The target here is the conjugative transfer protein MobI(A/C) from Pseudoalteromonas, or possibly one domain of it, and the binder is a minibinder of 77 residues.

Target sequence: MNQDAFEVRQYLTDKKDDLALKLDSLVDGYWGAWRDINRQIISQSANPDRTDKVGKVAPSIRIYKTKNHNRVTLRWRIYENSWARLNVAKSNKQTLRYAKELKRNKDGTTSRFQLVKNAESWEVSLIDEFLIKAEPIITLINMIHQSLKLLNNTKTLETEEIQNAE

Starting binder sequence: MFTKEEEKILSKLSEAEKQLIFQVVFLAFAERFPGEDPEKVAEKFEKVFFSVMAEYVEDKSINLFEVAEKFVEEERQ

Structure prediction before any mutation:
Amino acid sequence: MNQDAFEVRQYLTDKKDDLALKLDSLVDGYWGAWRDINRQIISQSANPDRTDKVGKVAPSIRIYKTKNHNRVTLRWRIYENSWARLNVAKSNKQTLRYAKELKRNKDGTTSRFQLVKNAESWEVSLIDEFLIKAEPIITLINMIHQSLKLLNNTKTLETEEIQNAE
Amino acid sequence: MFTKEEEKILSKLSEAEKQLIFQVVFLAFAERFPGEDPEKVAEKFEKVFFSVMAEYVEDKSINLFEVAEKFVEEERQ
């Protein structure tokens, strides 16, 4: 194995794992604030003057474990489930989906326009504060993933060439 | 389709009460299962939802957030 390739792969793997932890911490922070605001809205739901609605937009980190490295993605979900939707789903003999996931760009990010379009007005600042911190991390994780794929393919080819020469 | 037992519980609550309890259970559930595939958790969600409604039917003064968190924790085990 080429020593430089080994060192680069180790650095990128370690950095990706570190970035994933940072991203997970940002997701936890979003959920903490998001939950607290939603709980306040729900607790005030009997007040006829209140117009705020429960939030619908929140991120989820997903980690797919592989033999060589983990794939880390940030998924945005729309939580528009309600008793009425559960009741309709049951009438149609369907399982209610807990959330709907928004599509991601090739760089791993999700369009701000699509997030805000689905969001309650109070969620917009929470989304923007999250995106400022998280989007650089998401794009770096995606870039590292692509680089690791290239390094693994090169390493696989080198291994096969050595085996064939023997 | 809801079961006969589920329909009995549903018949004792208004649409507003069912929606309130749904939202409370959703928050408690989403906090404990934030990364889960929606299809995989649907059955657990419904179980908690009906458990909380059953408690509320018996005592409308209960703390819905505390009760929902209790049942969500039981489903995590």

The binder is modelled as a small bundle of four helices. Helix 2 does much of the work: its F22 sits among the target's N81, S82, W83, L86 and L96, its L27 lies against W34, N38, R39 and I42, and its F26 reaches Y79 and Y98. At the binder's N-terminus, F2 packs against the target's W83, N87 and K90. In the loop after helix 2, E31 forms a salt bridge with the target's R35, while helices 3 and 4 add contacts around the edges, including F49 on W83 and L86 and F65 on R39 and I42. The site is therefore a mixture of aromatic and greasy patches, positive charges and exposed loop backbone.

All the structures are computed, and the effect of each sequence change is inferred from how favorably a structure prediction model rates the resulting interface, not from an experiment. Whether any of these designs really binds is unknown. Each variant below is compared with the incumbent, meaning the best design so far.

The first variant is Q19→E, on binder helix 2. The modelled interface improves, so this variant becomes the incumbent. Q19 makes a side-chain hydrogen bond to the backbone of the target's W83. E19 keeps that bond and also rests against S82, while the neighboring binder residue Q23 gains a hydrogen bond to the backbone of N81. The two side chains are similar in size, and both can hydrogen bond; what differs is the negative charge. The contacts show a slightly richer polar network but don't establish how much the charge itself matters.

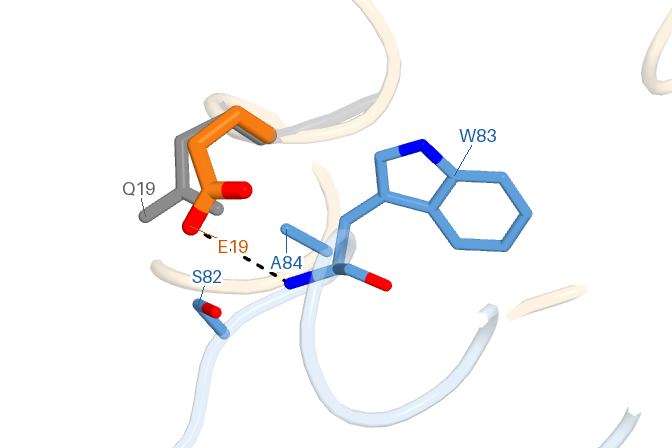
Q19→E in close-up, with the old side chain in gray, the new one in orange, and the target's S82, W83 and A84 in blue. The close-ups each come from a single predicted structure, whose polar contacts are dashed; the text counts only contacts that most of the models share.

Next comes F26→K, also on helix 2, facing the target's Y79 loop. This replacement is predicted to be neutral, and the incumbent stays. F26 lies against the target's Y79. K26 still touches Y79 and adds side-chain hydrogen bonds to the backbone of Y79 and N81. A likely reading is that the new polar contacts roughly make up for the lost aromatic ring.

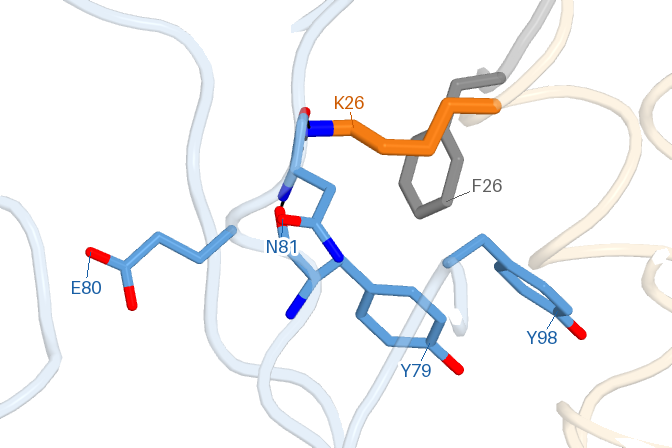
F26→K in close-up, with the target's Y79, E80, N81 and Y98.

F65→L changes a residue on helix 4, at the edge of the interface. The variant comes out behind in the prediction and is not carried forward. F65 packs against the target's R39 and I42; the smaller L65 keeps R39 but no longer reaches I42. Nearby, the binder's L27 loses its contact with R39, and Q23 shifts from I42 to V54. The loss of side-chain size is a reasonable explanation.

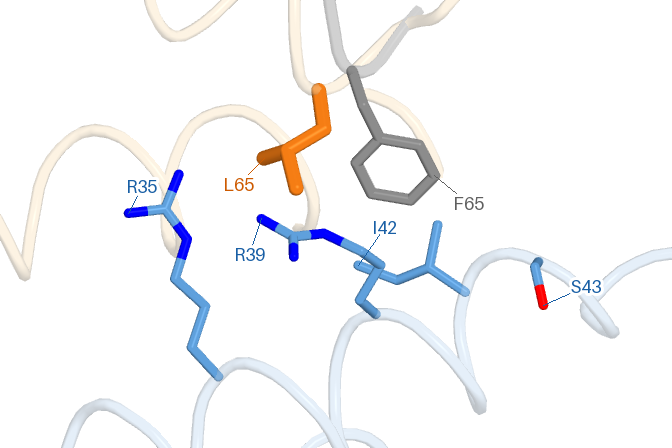
F65→L in close-up, with the target's R35, R39, I42 and S43.

F22→L alters a central position on helix 2. It is predicted to be strongly deleterious, so the incumbent stands. F22 nestles among the target's N81, S82, W83, L86 and L96, and L22 keeps all of these except L96. That one lost contact looks small beside so large a drop. The inference is that the aromatic ring fills this pocket in a way that a smaller, non-aromatic side chain does not.

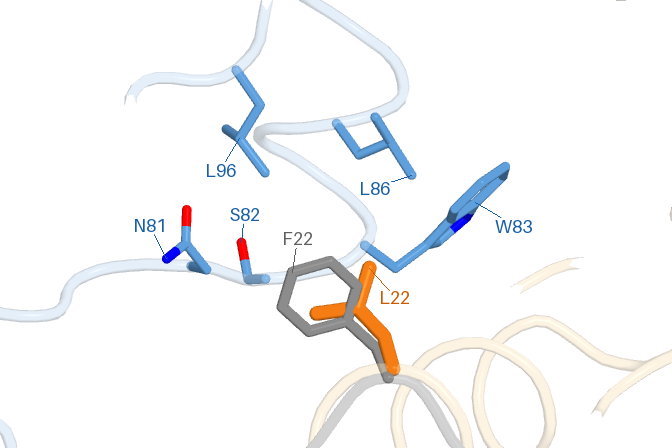
F22→L in close-up, with the target's N81, S82, W83, L86 and L96.

E39→H sits on helix 3, at the periphery. Predicted binding is unchanged, and the incumbent remains in place. In the starting model E39 pairs with the target's R97, but in the incumbent it merely grazes T95, and H39 does the same. With so little contact before or after, there is little for the replacement to alter.

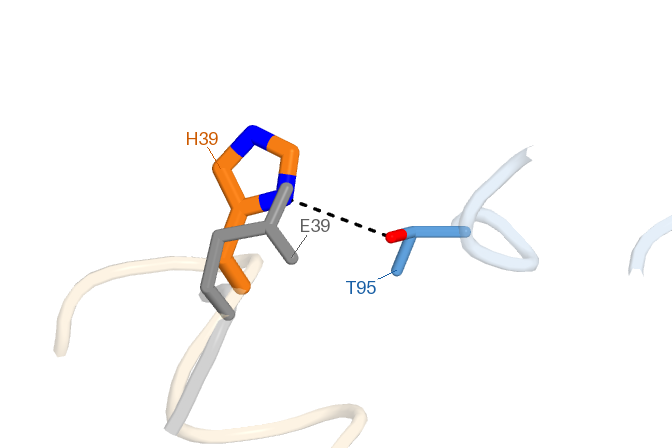
E39→H in close-up, with the target's T95.

F22→I returns to the central position on helix 2. This variant is predicted to be severely harmful, and the incumbent is kept. I22 still touches the target's S82, W83 and L86 but loses N81 and L96, and the binder's Q23 gives up its hydrogen bond to the backbone of N81. Isoleucine, like leucine, is greasy but smaller than phenylalanine and has no ring, so the same inference covers both variants: greasiness alone is not enough here.

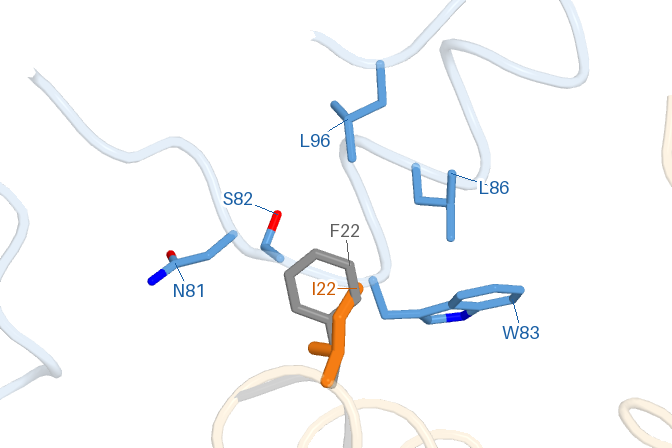
F22→I in close-up, with the target's N81, S82, W83, L86 and L96.

F26→Y goes back to the helix 2 residue beside the Y79 loop. The modelled interface improves, and this variant is the new incumbent. F26 packs against the target's Y79; Y26 packs against Y79, N81 and Y98, and its side chain also hydrogen bonds to the backbone of E80, N81 and Y98. Tyrosine keeps the aromatic ring and adds a hydroxyl group, which probably suits a site that offers both an aromatic neighbor and exposed backbone. Lysine at this position supplies the polar part without the ring, which fits its neutral result.

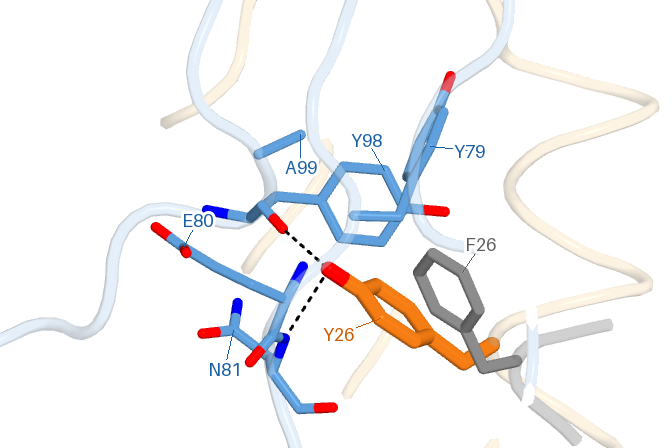
F26→Y in close-up, with the target's Y79, E80, N81, Y98 and A99.

E31→D shortens an acidic side chain in the loop after helix 2. It comes out ahead in the prediction and is carried forward as the incumbent. E31 touches the target's W31 and R35 and forms a salt bridge with R35. D31 keeps W31 but changes partners, forming a salt bridge with R77 and a hydrogen bond to S60. There are costs: the binder's P34 and E36 lose backbone hydrogen bonds to R77, G35 loses one to R62, and R32 now lies close to the like-charged R35. The shorter acid seems to find a better-placed set of partners, though the loop shifts too, so the gain can't be assigned to the side chain alone.

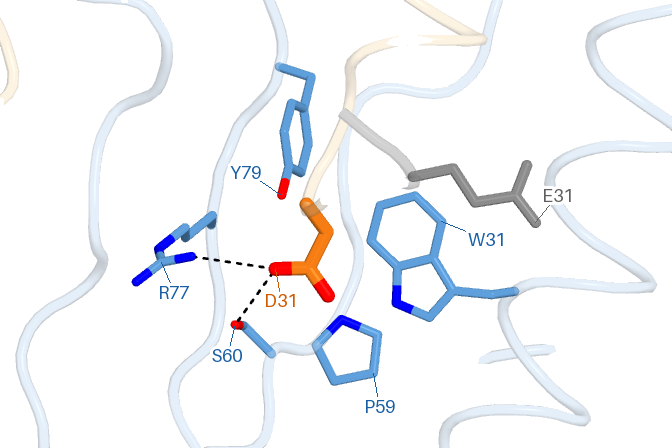
E31→D in close-up, with the old binder laid onto the new pose and the target's W31, P59, S60, R77 and Y79.

L27→F enlarges a greasy residue near the end of helix 2. The replacement is predicted to be harmless but no better, so the incumbent stays. L27 packs against the target's W34, R35, N38, R39 and I42. F27 keeps W34 and N38, picks up V54 and loses the rest, while its backbone hydrogen bond to R35 persists. The site appears to accommodate a ring of this size by trading some contacts for others.

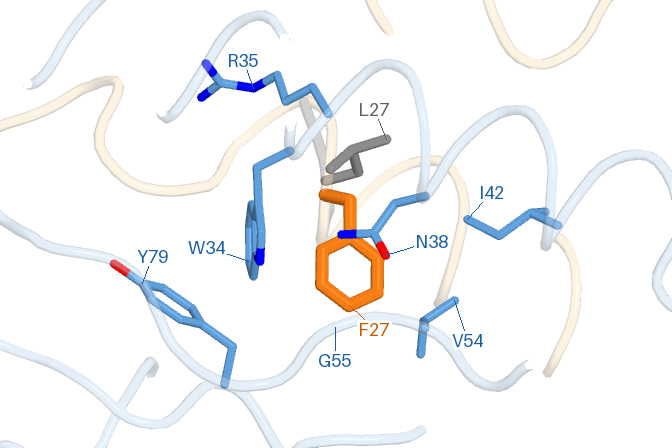
L27→F in close-up, with the target's W34, R35, N38, I42, V54, G55 and Y79.

M1→S changes the binder's first residue. Predicted binding is unchanged, and the incumbent holds. The only contact here is a hydrogen bond between the binder's backbone and that of the target's K90, and it survives. Since the side chain takes no part, its identity would be expected to matter little.

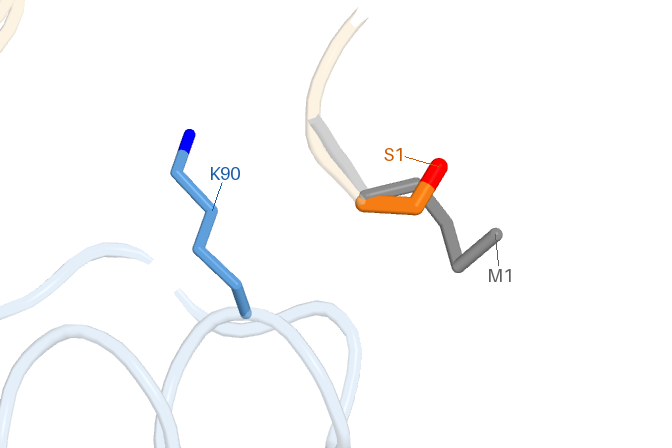
M1→S in close-up, with the target's K90.

E15→I, at the start of helix 2, swaps an acid for a greasy side chain. The outcome is predicted to be neutral, leaving the incumbent as it was. E15 hydrogen bonds to the target's W83, whereas I15 has no steady contact with the target. That bond therefore seems to contribute little in the model, and the contacts don't show whether something else compensates.

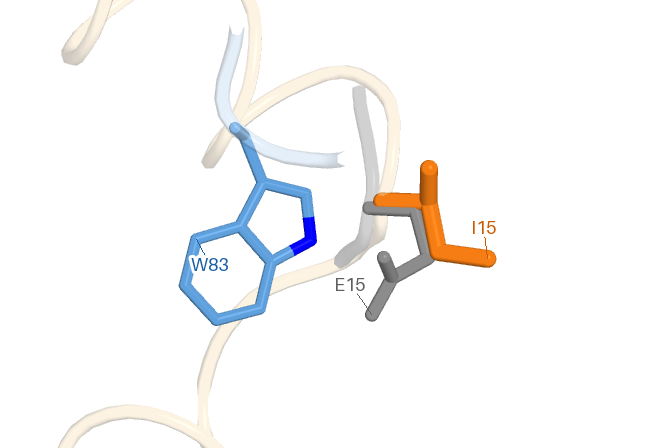
E15→I in close-up, with the target's W83.

L27→Q puts a polar side chain where leucine packs on helix 2. Again the modelled interface is essentially unchanged, and the incumbent stays. Q27 loses the side-chain packing against W34, R35, N38, R39 and I42, keeping only the backbone hydrogen bond to R35. One might expect a penalty for giving up so much greasy contact, and the contacts alone don't explain why there is none.

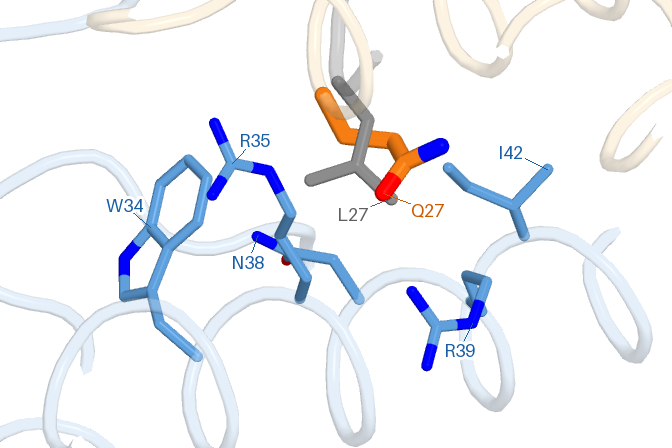
L27→Q in close-up, with the target's W34, R35, N38, R39 and I42.

L27→W tries the largest side chain at the same position. Predicted binding is sharply reduced, and the incumbent is retained. W27 does gain contacts, reaching V54, G55 and Y79 while keeping W34, N38 and I42. However, the backbone hydrogen bond to R35 disappears, and the binder's D31 loses both S60 and its salt bridge with R77. Because phenylalanine and glutamine are both tolerated here, the likeliest problem is tryptophan's bulk, which may push the neighboring loop out of place.

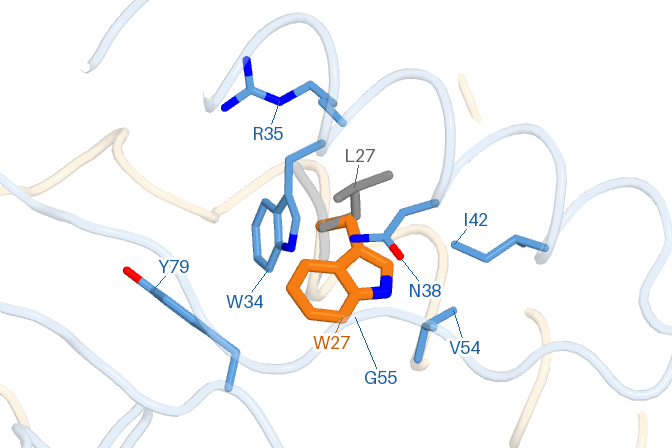
L27→W in close-up, with the target's W34, R35, N38, I42, V54, G55 and Y79.

F2→W enlarges the aromatic residue near the binder's N-terminus. It is predicted to be neither helpful nor harmful, so the incumbent does not change. F2 packs against the target's W83 and K90. W2 keeps both, adds L86 and hydrogen bonds to N87. Elsewhere, E19 loses its bond to the backbone of A84 and D31 no longer packs against S60, losses that may offset the local gains.

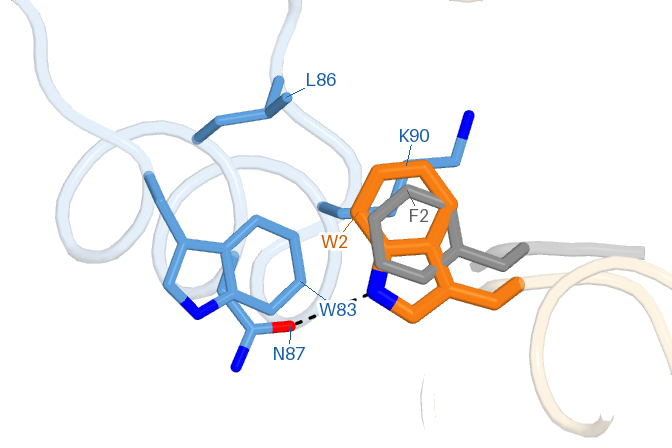
F2→W in close-up, with the target's W83, L86, N87 and K90.

F2→I removes the ring from that same position. The modelled interface deteriorates, and the incumbent stays. I2 still touches the target's K90 but loses W83, and the neighboring M1 loses its backbone hydrogen bond to K90. With tryptophan tolerated and isoleucine not, an aromatic side chain appears to be what this spot calls for.

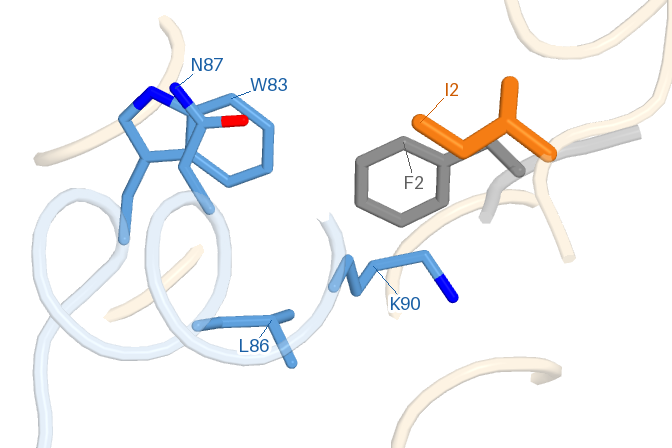
F2→I in close-up, with the target's W83, L86, N87 and K90.

The best design overall is thus the starting binder with Q19→E/F26→Y/E31→D. It is predicted to be far better than the start, and the model is confident in its interface.

Final binder sequence: MFTKEEEKILSKLSEAEKELIFQVVYLAFADRFPGEDPEKVAEKFEKVFFSVMAEYVEDKSINLFEVAEKFVEEERQ

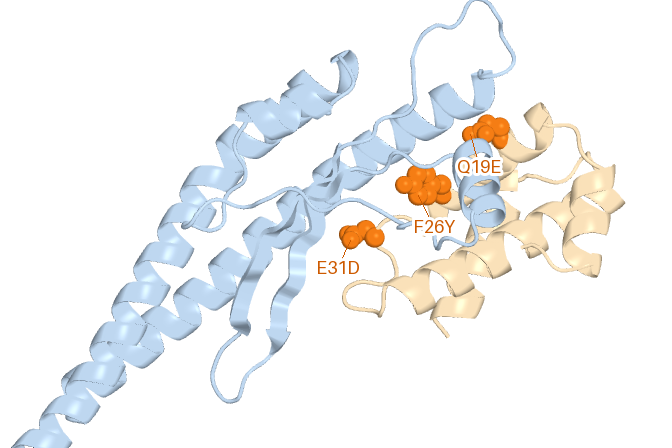
The whole final complex, with the target in pale blue, the binder in pale orange, and the side chains that differ from the start as orange spheres.

What does this target want from a binder? The predictions favor aromatic residues at the positions that meet its greasy and aromatic surface. F22 matters most clearly: it sits against W83 and L86, and neither leucine nor isoleucine can stand in for it. Position 2, beside W83 and K90, accepts phenylalanine or tryptophan but not isoleucine, and position 65 does better with phenylalanine than with leucine against R39 and I42.

Where the target exposes loop backbone, around Y79 to N81 and at Y98, the predictions favor a side chain that is both aromatic and able to hydrogen bond, as Y26 is. An acid at position 19 is favored near S82 and W83, although the reason is less certain. At position 31 a short acid, placed to meet S60 and R77, is preferred to a longer one.

Position 27 is more forgiving in chemistry than in size: leucine, phenylalanine and glutamine are rated alike, but tryptophan is best avoided. The changes tried at positions 1, 15 and 39 make no predicted difference, so those positions may be free to serve other needs, such as solubility. The broader lesson is that a longer list of contacts does not guarantee a better interface. W27 gains new neighbors and still fares badly, apparently because the contacts around it are disturbed.